Researcher: An isoleucine on one strand of the target, a cupin domain-containing protein from Streptomyces, has three side chains of our nanobody gathered around it. Here are the sequences, each numbered sequentially rather than by an antibody scheme.

Target: MRDEPRPDEPWSVLEPWEAVGARLVVDEPAVKCWIEEVLPGESRPPHTHRHPWITVVLSGADGESRTPDGTLIAAGTAVEGTVRFNQPQLPFSHCMTNTSDRLLKLVAIELRTAPAAEEDGR

Starting binder: QVQLVESGGGLVQAGGSLRLSCAASGRTISDLVIGWFRQAPGKEREIVGAIHGNLGTTYYADSVRGRVTISRDYAQNTVYLQMNSLKPEDTAVYYCAADERGRFWGEVKAEDFDYWGQGTQVTVSS

Here is the predicted structure of the unmutated complex.
């Protein structure tokens, strides 16, 4: 399945990207970590979380989180220094828009601990 | 047009546990931020904690952190407040409240919530 958008399709019908963020800075079996910067008025492409994650706000702004088809999930001010643990039903797909005149900079820390699973001899 | 009904209050001994329920109707809890507040006699209403119904993100006030857990049950359209290690200071009327605008990234204040339950009394005896 291609991850790239088709040239003539609306944004809202595109399959969400598998990468949680744009710049992967930690890539370990138990944890992945991305740094994201979203310029004023810009949106991140839709993406899919398959694991719970922590958001750390490095530079605060106002934002909206929407489903890929545009339905509002959450909105508000991301305050610098905030750390939040997100546990939606998975898989969870959304895009985020910076609705302010400030830079939004965050770290997304994906926790890849598997849920209870079949025994494998460990 | 959200209605909220709290239940599960009552009398409990210090050190005990109690689970409160906030049953919502009119809207699915996945569209709401649900907050738990409490008010002791002669005191102002204060936040206990909150949950974003879709994201599952929680907030807990420092006075209860480590002793309470907020959870949700989509099938019953209900949010729970589990309280453990209860103290006489936890005696209050407990309210659930809903905000349908999805604000959960900043401060959680009573004025951010438009819908309120009737409250349920929790009394913790020594």
């Amino acid at each position: 399945m291609r991850d790239e958008p088709r040239p003539d399709e609306p944004w809202s019908v595109l399959e969400p990207w598998e990468a949680v963020g744009a710049r992967l800075v930690v890539d370990e079996p138990a944890v992945k970590c991305w740094i994201e910067e979203v310029l004023p008025g810009e949106s991140r492409p839709p993406h899919t979380h398959r694991h719970p994650w922590i958001t750390v706000v490095l530079s605060g702004a106002d934002g909206e989180s929407r489903t890929p088809d545009g339905t509002l999930i959450a909105a508000g001010t991301a305050v610098e220094g905030t750390v939040r643990f997100n546990q939606p039903q998975l898989p969870f797909s959304h895009c985020m828009t910076n609705t302010s005149d400030r830079l939004l900079k965050l770290v997304a820390i994906e926790l890849r601990t598997a849920p209870a699973a079949e025994e494998d001899g460990r | 047009q959200v209605q909220l009904v709290e239940s599960g209050g009552g009398l409990v001994q210090a050190g005990g546990s109690l689970r409160l329920s906030c049953a919502a109707s009119g809207r699915t809890i996945s569209d709401l931020v649900i907050g738990w507040f409490r008010q002791a006699p002669g005191k102002e209403r204060e936040i206990v904690g909150a949950i974003h119904g879709n994201l599952g993100t929680t907030y807990y006030a420092d006075s209860v952190r480590g002793r309470v857990t907020i959870s949700r049950d989509y099938a019953q359209n209900t949010v729970y407040l589990q309280m453990n290690s209860l103290k006489p200071e936890d005696t209050a009327v407990y309210y659930c409240a809903a905000d349908e605008r999805g604000r959960f990234w900043g401060e959680v204040k009573a004025e951010d919530f438009d819908y309120w339950g009737q409250g349920t009394q929790v009394t913790v005896s020594s």

Modeller: That is target Ile73, met by binder His52, Asn54 and Leu55 in CDR2. Every structure and binding effect we discuss is computed, not measured. Each step mutates the reference, the best binder so far.

Researcher: Quick check on Leu55 to Val, with Arg101 to Gln and Gly102 to Asn in CDR3: gain, loss or wash?

Modeller: A large predicted loss, with no reliable pose. In the reference, Leu55 rests on target Ile73 and Phe92, Gly102 forms a backbone hydrogen bond with target Ala75, and Arg101 is peripheral. Valine may be too short, but any of the three could be responsible.

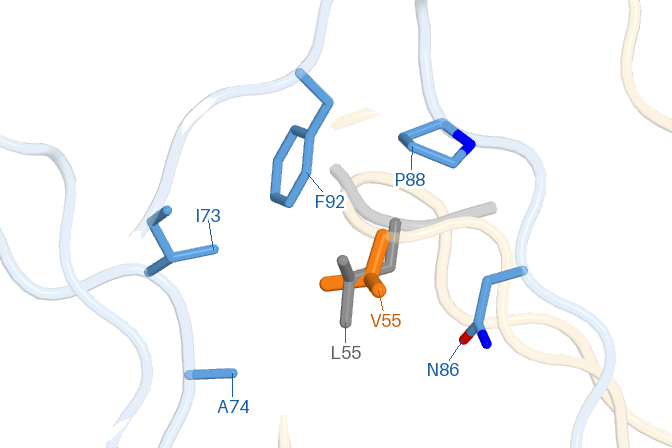
Leu55 to Val near target Ile73 and Phe92, with the old side chain gray, the new one orange and target residues blue. In every panel, a dashed line is a polar contact in that particular model; the text goes by what most predictions agree on, which may be fewer bonds.

Researcher: How does Leu55 to Phe alone alter the interaction?

Modeller: It is predicted to be greatly diminished, and no convincing complex forms. Both side chains are hydrophobic, so shape probably matters: a rigid ring may not fit where leucine does, beside its backbone hydrogen bond to target Gln87.

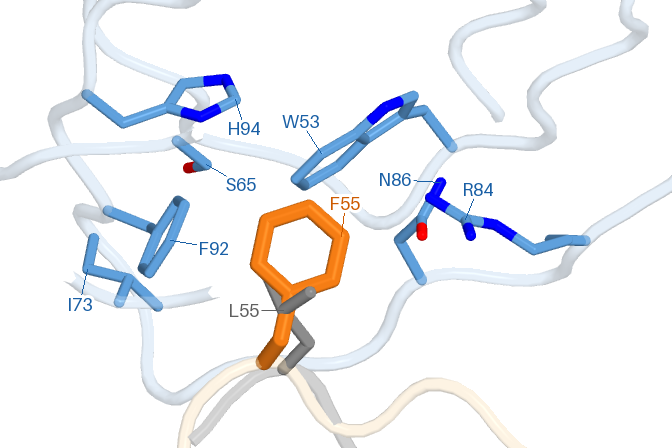
Leu55 to Phe among target Trp53, Ile73 and Phe92.

Researcher: How would you characterise the impact of Asn54 to Val on the bound state?

Modeller: It is essentially unaltered in the prediction. Valine keeps asparagine's contact with target Ile73 and adds Phe92. That suits a nonpolar patch but brings no clear benefit, so the reference stays.

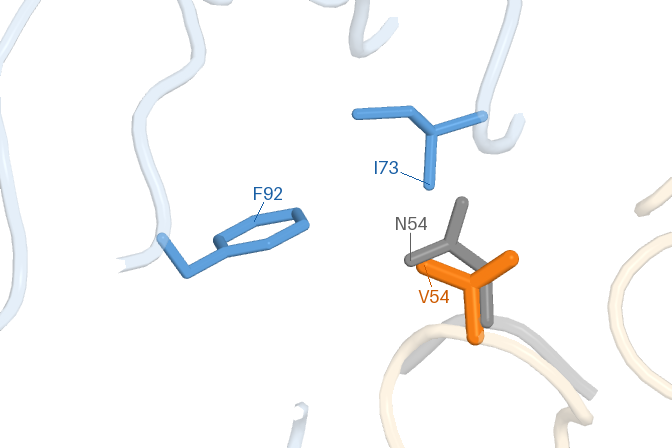
Asn54 to Val beside target Ile73 and Phe92.

Researcher: Gly102 to Met, Phe104 to Tyr and Trp105 to Ser: gain, loss or wash?

Modeller: A heavy computed loss, without a dependable pose. Phe104 only grazes the target, whereas Trp105 covers target Gly76, Ala78 and Met96. Losing that broad ring is a plausible cause, though it is not isolated.

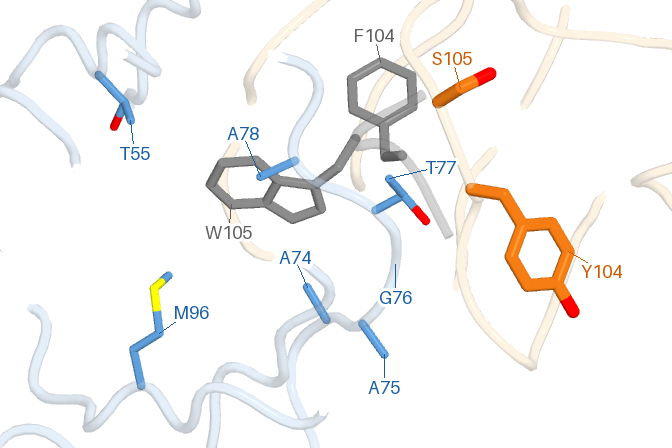
Trp105 to Ser and Phe104 to Tyr, overlaid on the earlier pose near target Gly76, Ala78 and Met96.

Researcher: What do Asn54 to Trp, Gly56 to Leu and Arg103 to Leu do to the interaction?

Modeller: They sharply diminish it in the model, leaving the pose uncertain. Asn54 lies against target Ile73, while Gly56 and Arg103 just brush target Gln87 and Ala75 respectively. Two bulkier residues flanking Leu55 might crowd CDR2.

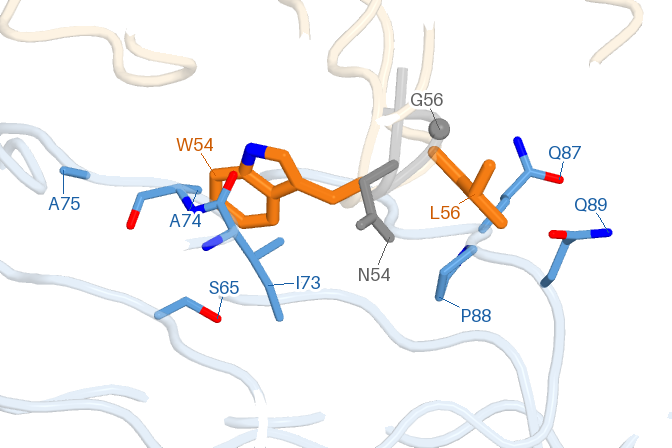
Asn54 to Trp and Gly56 to Leu, overlaid on the earlier pose near target Ile73 and Gln87.

Researcher: How does Gly106 to Ser affect the bound state?

Modeller: It is predicted to be about as stable as before. Glycine skims target Thr77, Val79 and Arg84, and serine skims only Val79. A small side chain seems tolerable at this CDR3 position, but is not carried forward.

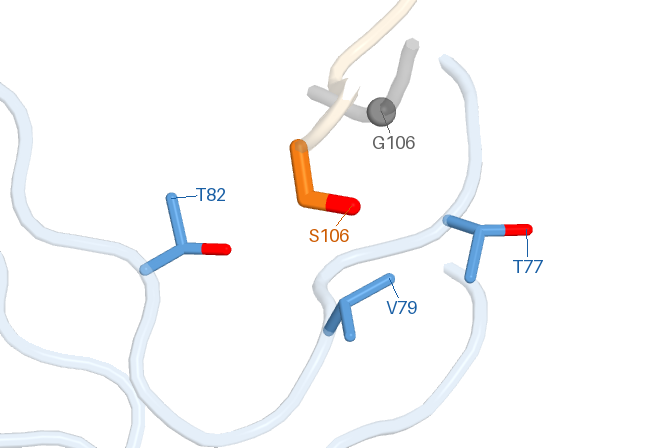
Gly106 to Ser near target Thr77, Val79 and Thr82.

Researcher: Asn54 to Val, Thr57 to Ser and Gly102 to Leu together: gain, loss or wash?

Modeller: A large predicted gain, and all three enter the reference. Val54 trades target Ile73 for Phe92. Ser57 gives up threonine's packing on target Arg84 and Phe85, keeps the hydrogen bond to Asn86 and adds one to the Phe85 backbone. Leu102 retains the backbone bond to target Ala75 while adding hydrophobic contact with Leu72 and Ile73. Binder Trp105 also reaches target Ala74. Val54 alone is neutral, which points to the other two or the combination.

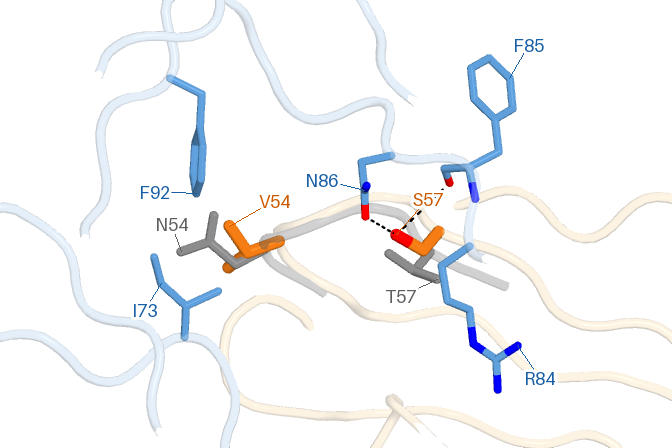
Thr57 to Ser and Asn54 to Val beside target Ile73, Phe85, Asn86 and Phe92.

Researcher: How do Leu55 to Asn, Thr58 to Ser and Arg101 to Asn alter the interaction?

Modeller: The computed interaction is much weaker. Asn55 still meets target Phe92 but loses Ile73 and the Gln87 bond, as might be expected of a polar group on a greasy patch. Asn101 loses a marginal contact. Binder Gly56 and Ser58 gain backbone bonds to target Gln87 and Phe85 respectively, but Ser57 loses its own to Phe85.

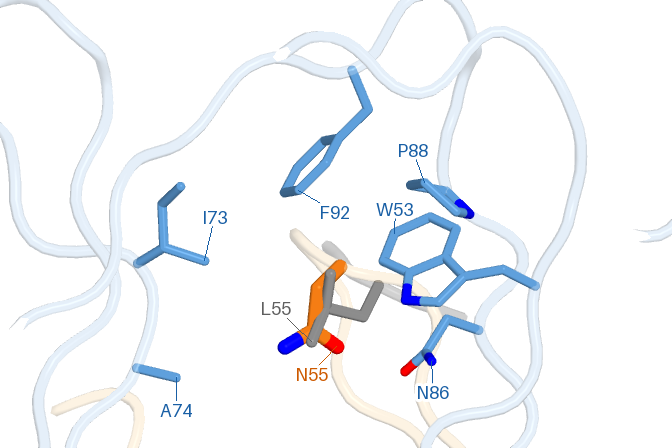
Leu55 to Asn near target Ile73, Asn86 and Phe92.

Researcher: What is the impact of Gly106 to Pro on the bound state?

Modeller: It is strongly destabilised in the prediction. In this reference, the Gly106 backbone hydrogen-bonds to target Arg84; proline makes no lasting contact. Its rigid ring probably reshapes CDR3, since binder Phe104 moves onto target Gly63, Ser65 and Ala74. Binder Ser57 also loses its bond to target Phe85.

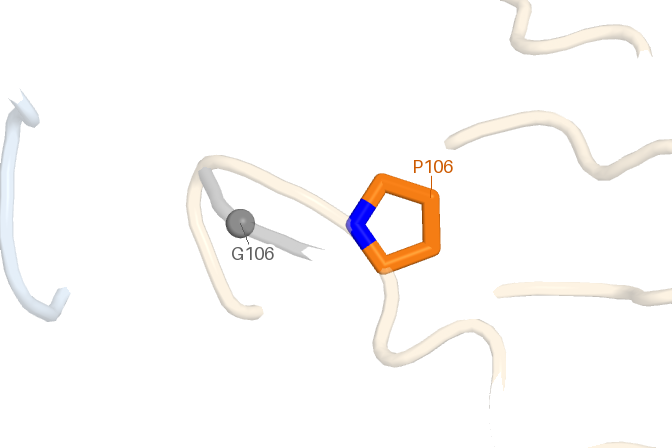
Gly106 to Pro, with the old binder overlaid on the new pose and no target residue close enough to draw.

Researcher: Quick check on Leu55 to Pro, Leu102 to Phe and Arg103 to Leu?

Modeller: A large modelled loss, with no trustworthy pose. Both replaced leucines contact target Ile73 and form backbone bonds. Proline could distort CDR2, or phenylalanine could crowd target Leu72; these effects cannot be separated from the change at 103.

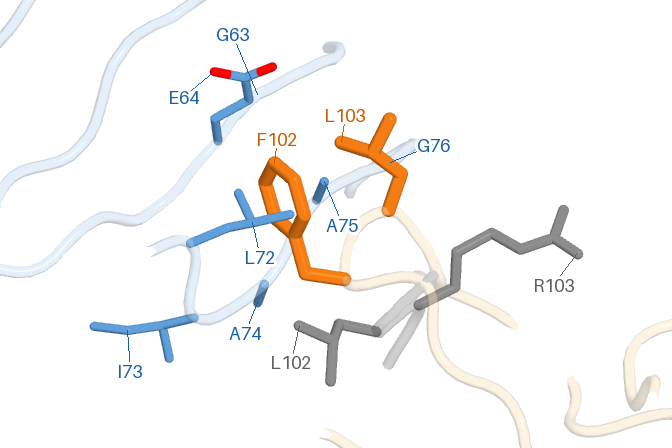
Leu102 to Phe and Arg103 to Leu, overlaid on the earlier pose near target Leu72, Ile73 and Ala75.

Researcher: How does Leu32 to Tyr, in CDR1, alter the interaction?

Modeller: It is predicted to be enhanced, and Tyr32 joins the reference. Neither residue touches the target consistently, so the contacts do not explain the gain.

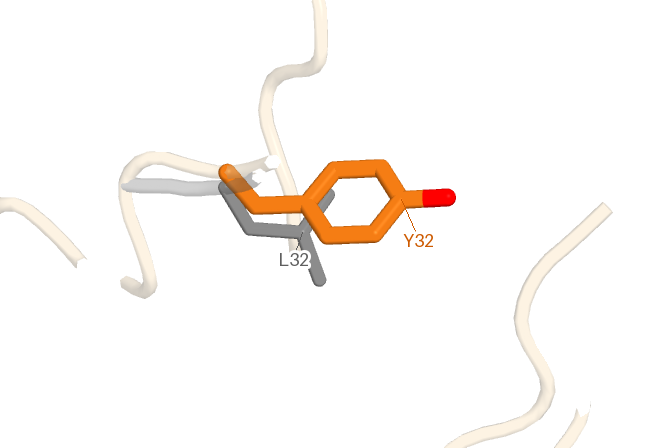
Leu32 to Tyr, with no target residue close enough to draw.

Researcher: How does the bound state respond to Leu55 to Ile, Gly56 to Asn and Phe104 to Tyr?

Modeller: It is predicted to be far less stable, and no pose is convincing. By now Leu55 also touches target Pro88, and Phe104 lies against target Arg84, bonding to it through the backbone. Gly56 remains marginal. Even conservative swaps may disturb such close fits, though the cause is unresolved.

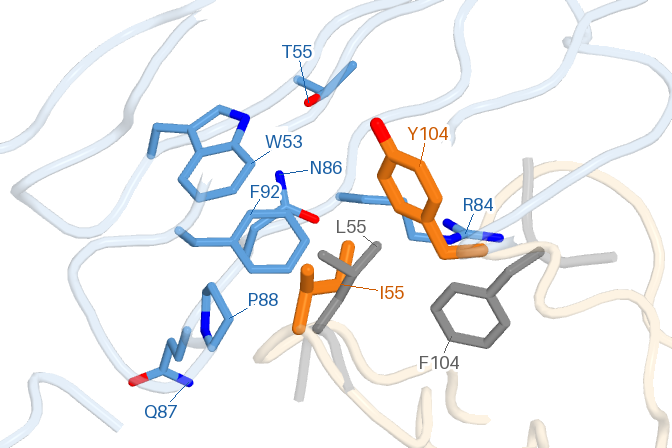
Phe104 to Tyr and Leu55 to Ile, overlaid on the earlier pose near target Arg84, Pro88 and Phe92.

Researcher: Ser57 to Tyr: gain, loss or wash?

Modeller: A large predicted loss. Tyrosine still leans on target Arg84, but both hydrogen bonds, to Phe85 and Asn86, disappear. Its hydroxyl presumably sits too far out to replace serine's. Binder Leu102 also leaves target Leu72.

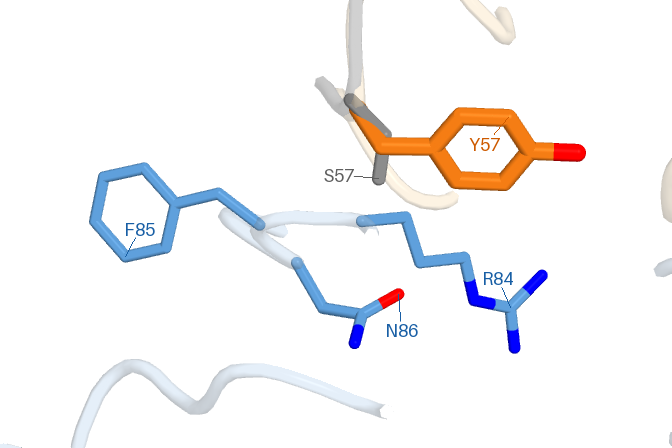
Ser57 to Tyr beside target Arg84, Phe85 and Asn86.

Researcher: What do Leu55 to Ile, Thr58 to Ser and Arg101 to Phe do to the interaction?

Modeller: They greatly diminish it in the model. Ile55 keeps target Ile73 and the Gln87 bond, but exchanges Pro88 and Phe92 for Asn86, perhaps because it branches nearer the backbone. Positions 58 and 101 have little contact before or after, yet may contribute. Binder Trp105 loses its backbone bond to target Val79.

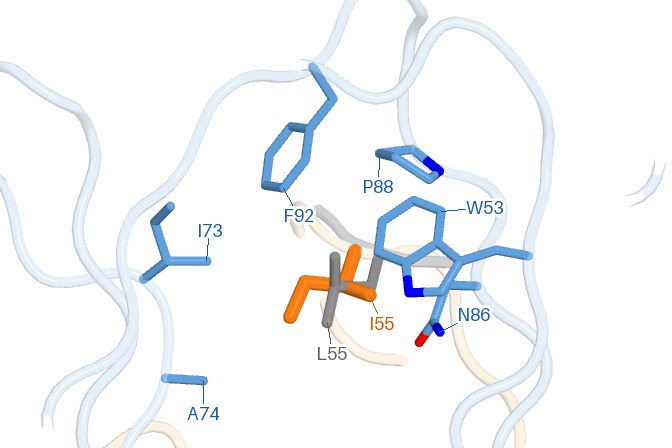
Leu55 to Ile near target Ile73, Asn86, Pro88 and Phe92.

Researcher: How would you characterise the bound state with Leu55 to Thr, Ser57 to Tyr and Phe104 to Gln?

Modeller: Severely destabilised, by prediction, with no settled pose. Tyr57 is already costly alone, and the other mutations remove hydrophobic side chains that lie against target Phe92 and Arg84.

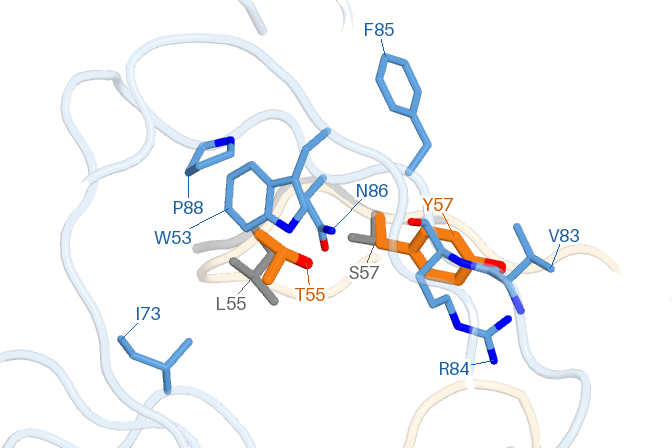
Leu55 to Thr and Ser57 to Tyr, overlaid on the earlier pose near target Ile73, Arg84 and Asn86.

Researcher: And Ser57 to Ile: gain, loss or wash?

Modeller: A large computed loss. Isoleucine touches target Arg84 and Asn86 but cannot make serine's side-chain hydrogen bonds, and binder Phe104 loses its bond to Arg84. Taken with threonine and tyrosine, this suggests the position needs a hydroxyl close to the backbone.

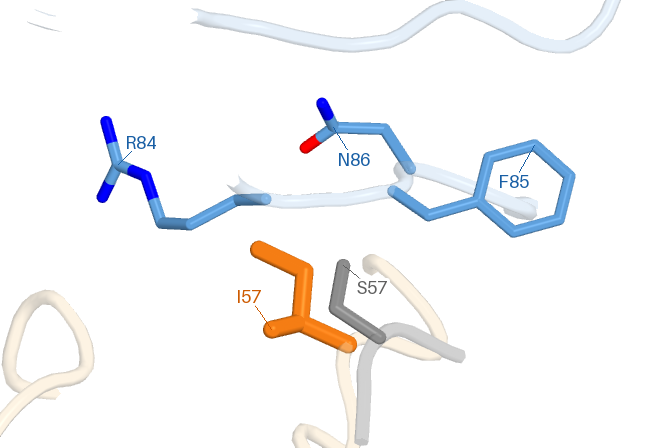
Ser57 to Ile beside target Arg84, Phe85 and Asn86.

Researcher: Which design comes out best, and what does this target want?

Modeller: The one carrying Tyr32, Val54, Ser57 and Leu102, predicted to bind far better than the start, with a confidently modelled interface.

Final binder: QVQLVESGGGLVQAGGSLRLSCAASGRTISDYVIGWFRQAPGKEREIVGAIHGVLGSTYYADSVRGRVTISRDYAQNTVYLQMNSLKPEDTAVYYCAADERLRFWGEVKAEDFDYWGQGTQVTVSS

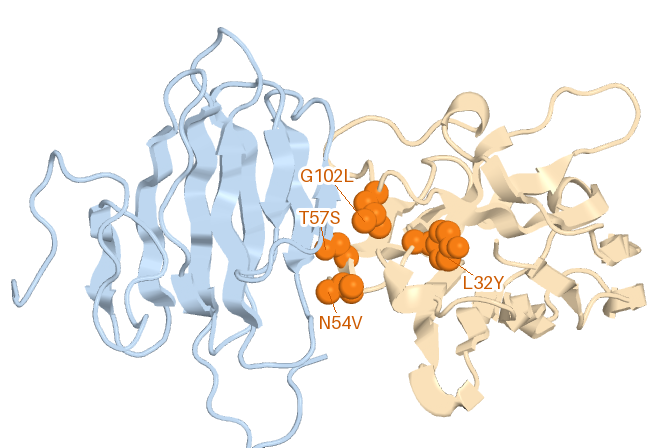
The whole final complex, target pale blue and binder pale orange, with side chains that differ from the start as orange spheres.

Modeller: The predictions favor hydrophobic cover around target Ile73, with binder Leu55 also reaching Pro88 and Phe92, and Leu102 reaching Leu72. They favor a short hydroxyl side chain at binder 57 for target Phe85 and Asn86, and Tyr32 for reasons unexplained. The best design keeps Phe104 and Gly106 against target Arg84, and Trp105 spread across target Gly63 to Ser65, Ala78 and Met96. Binder His52 and framework Arg72 and Tyr74 also make contact but go untested.

Avoid tyrosine or isoleucine at binder 57, proline at 106 and phenylalanine at 55. Every other replacement of Leu55 also fares badly in the predictions, though only alongside other mutations.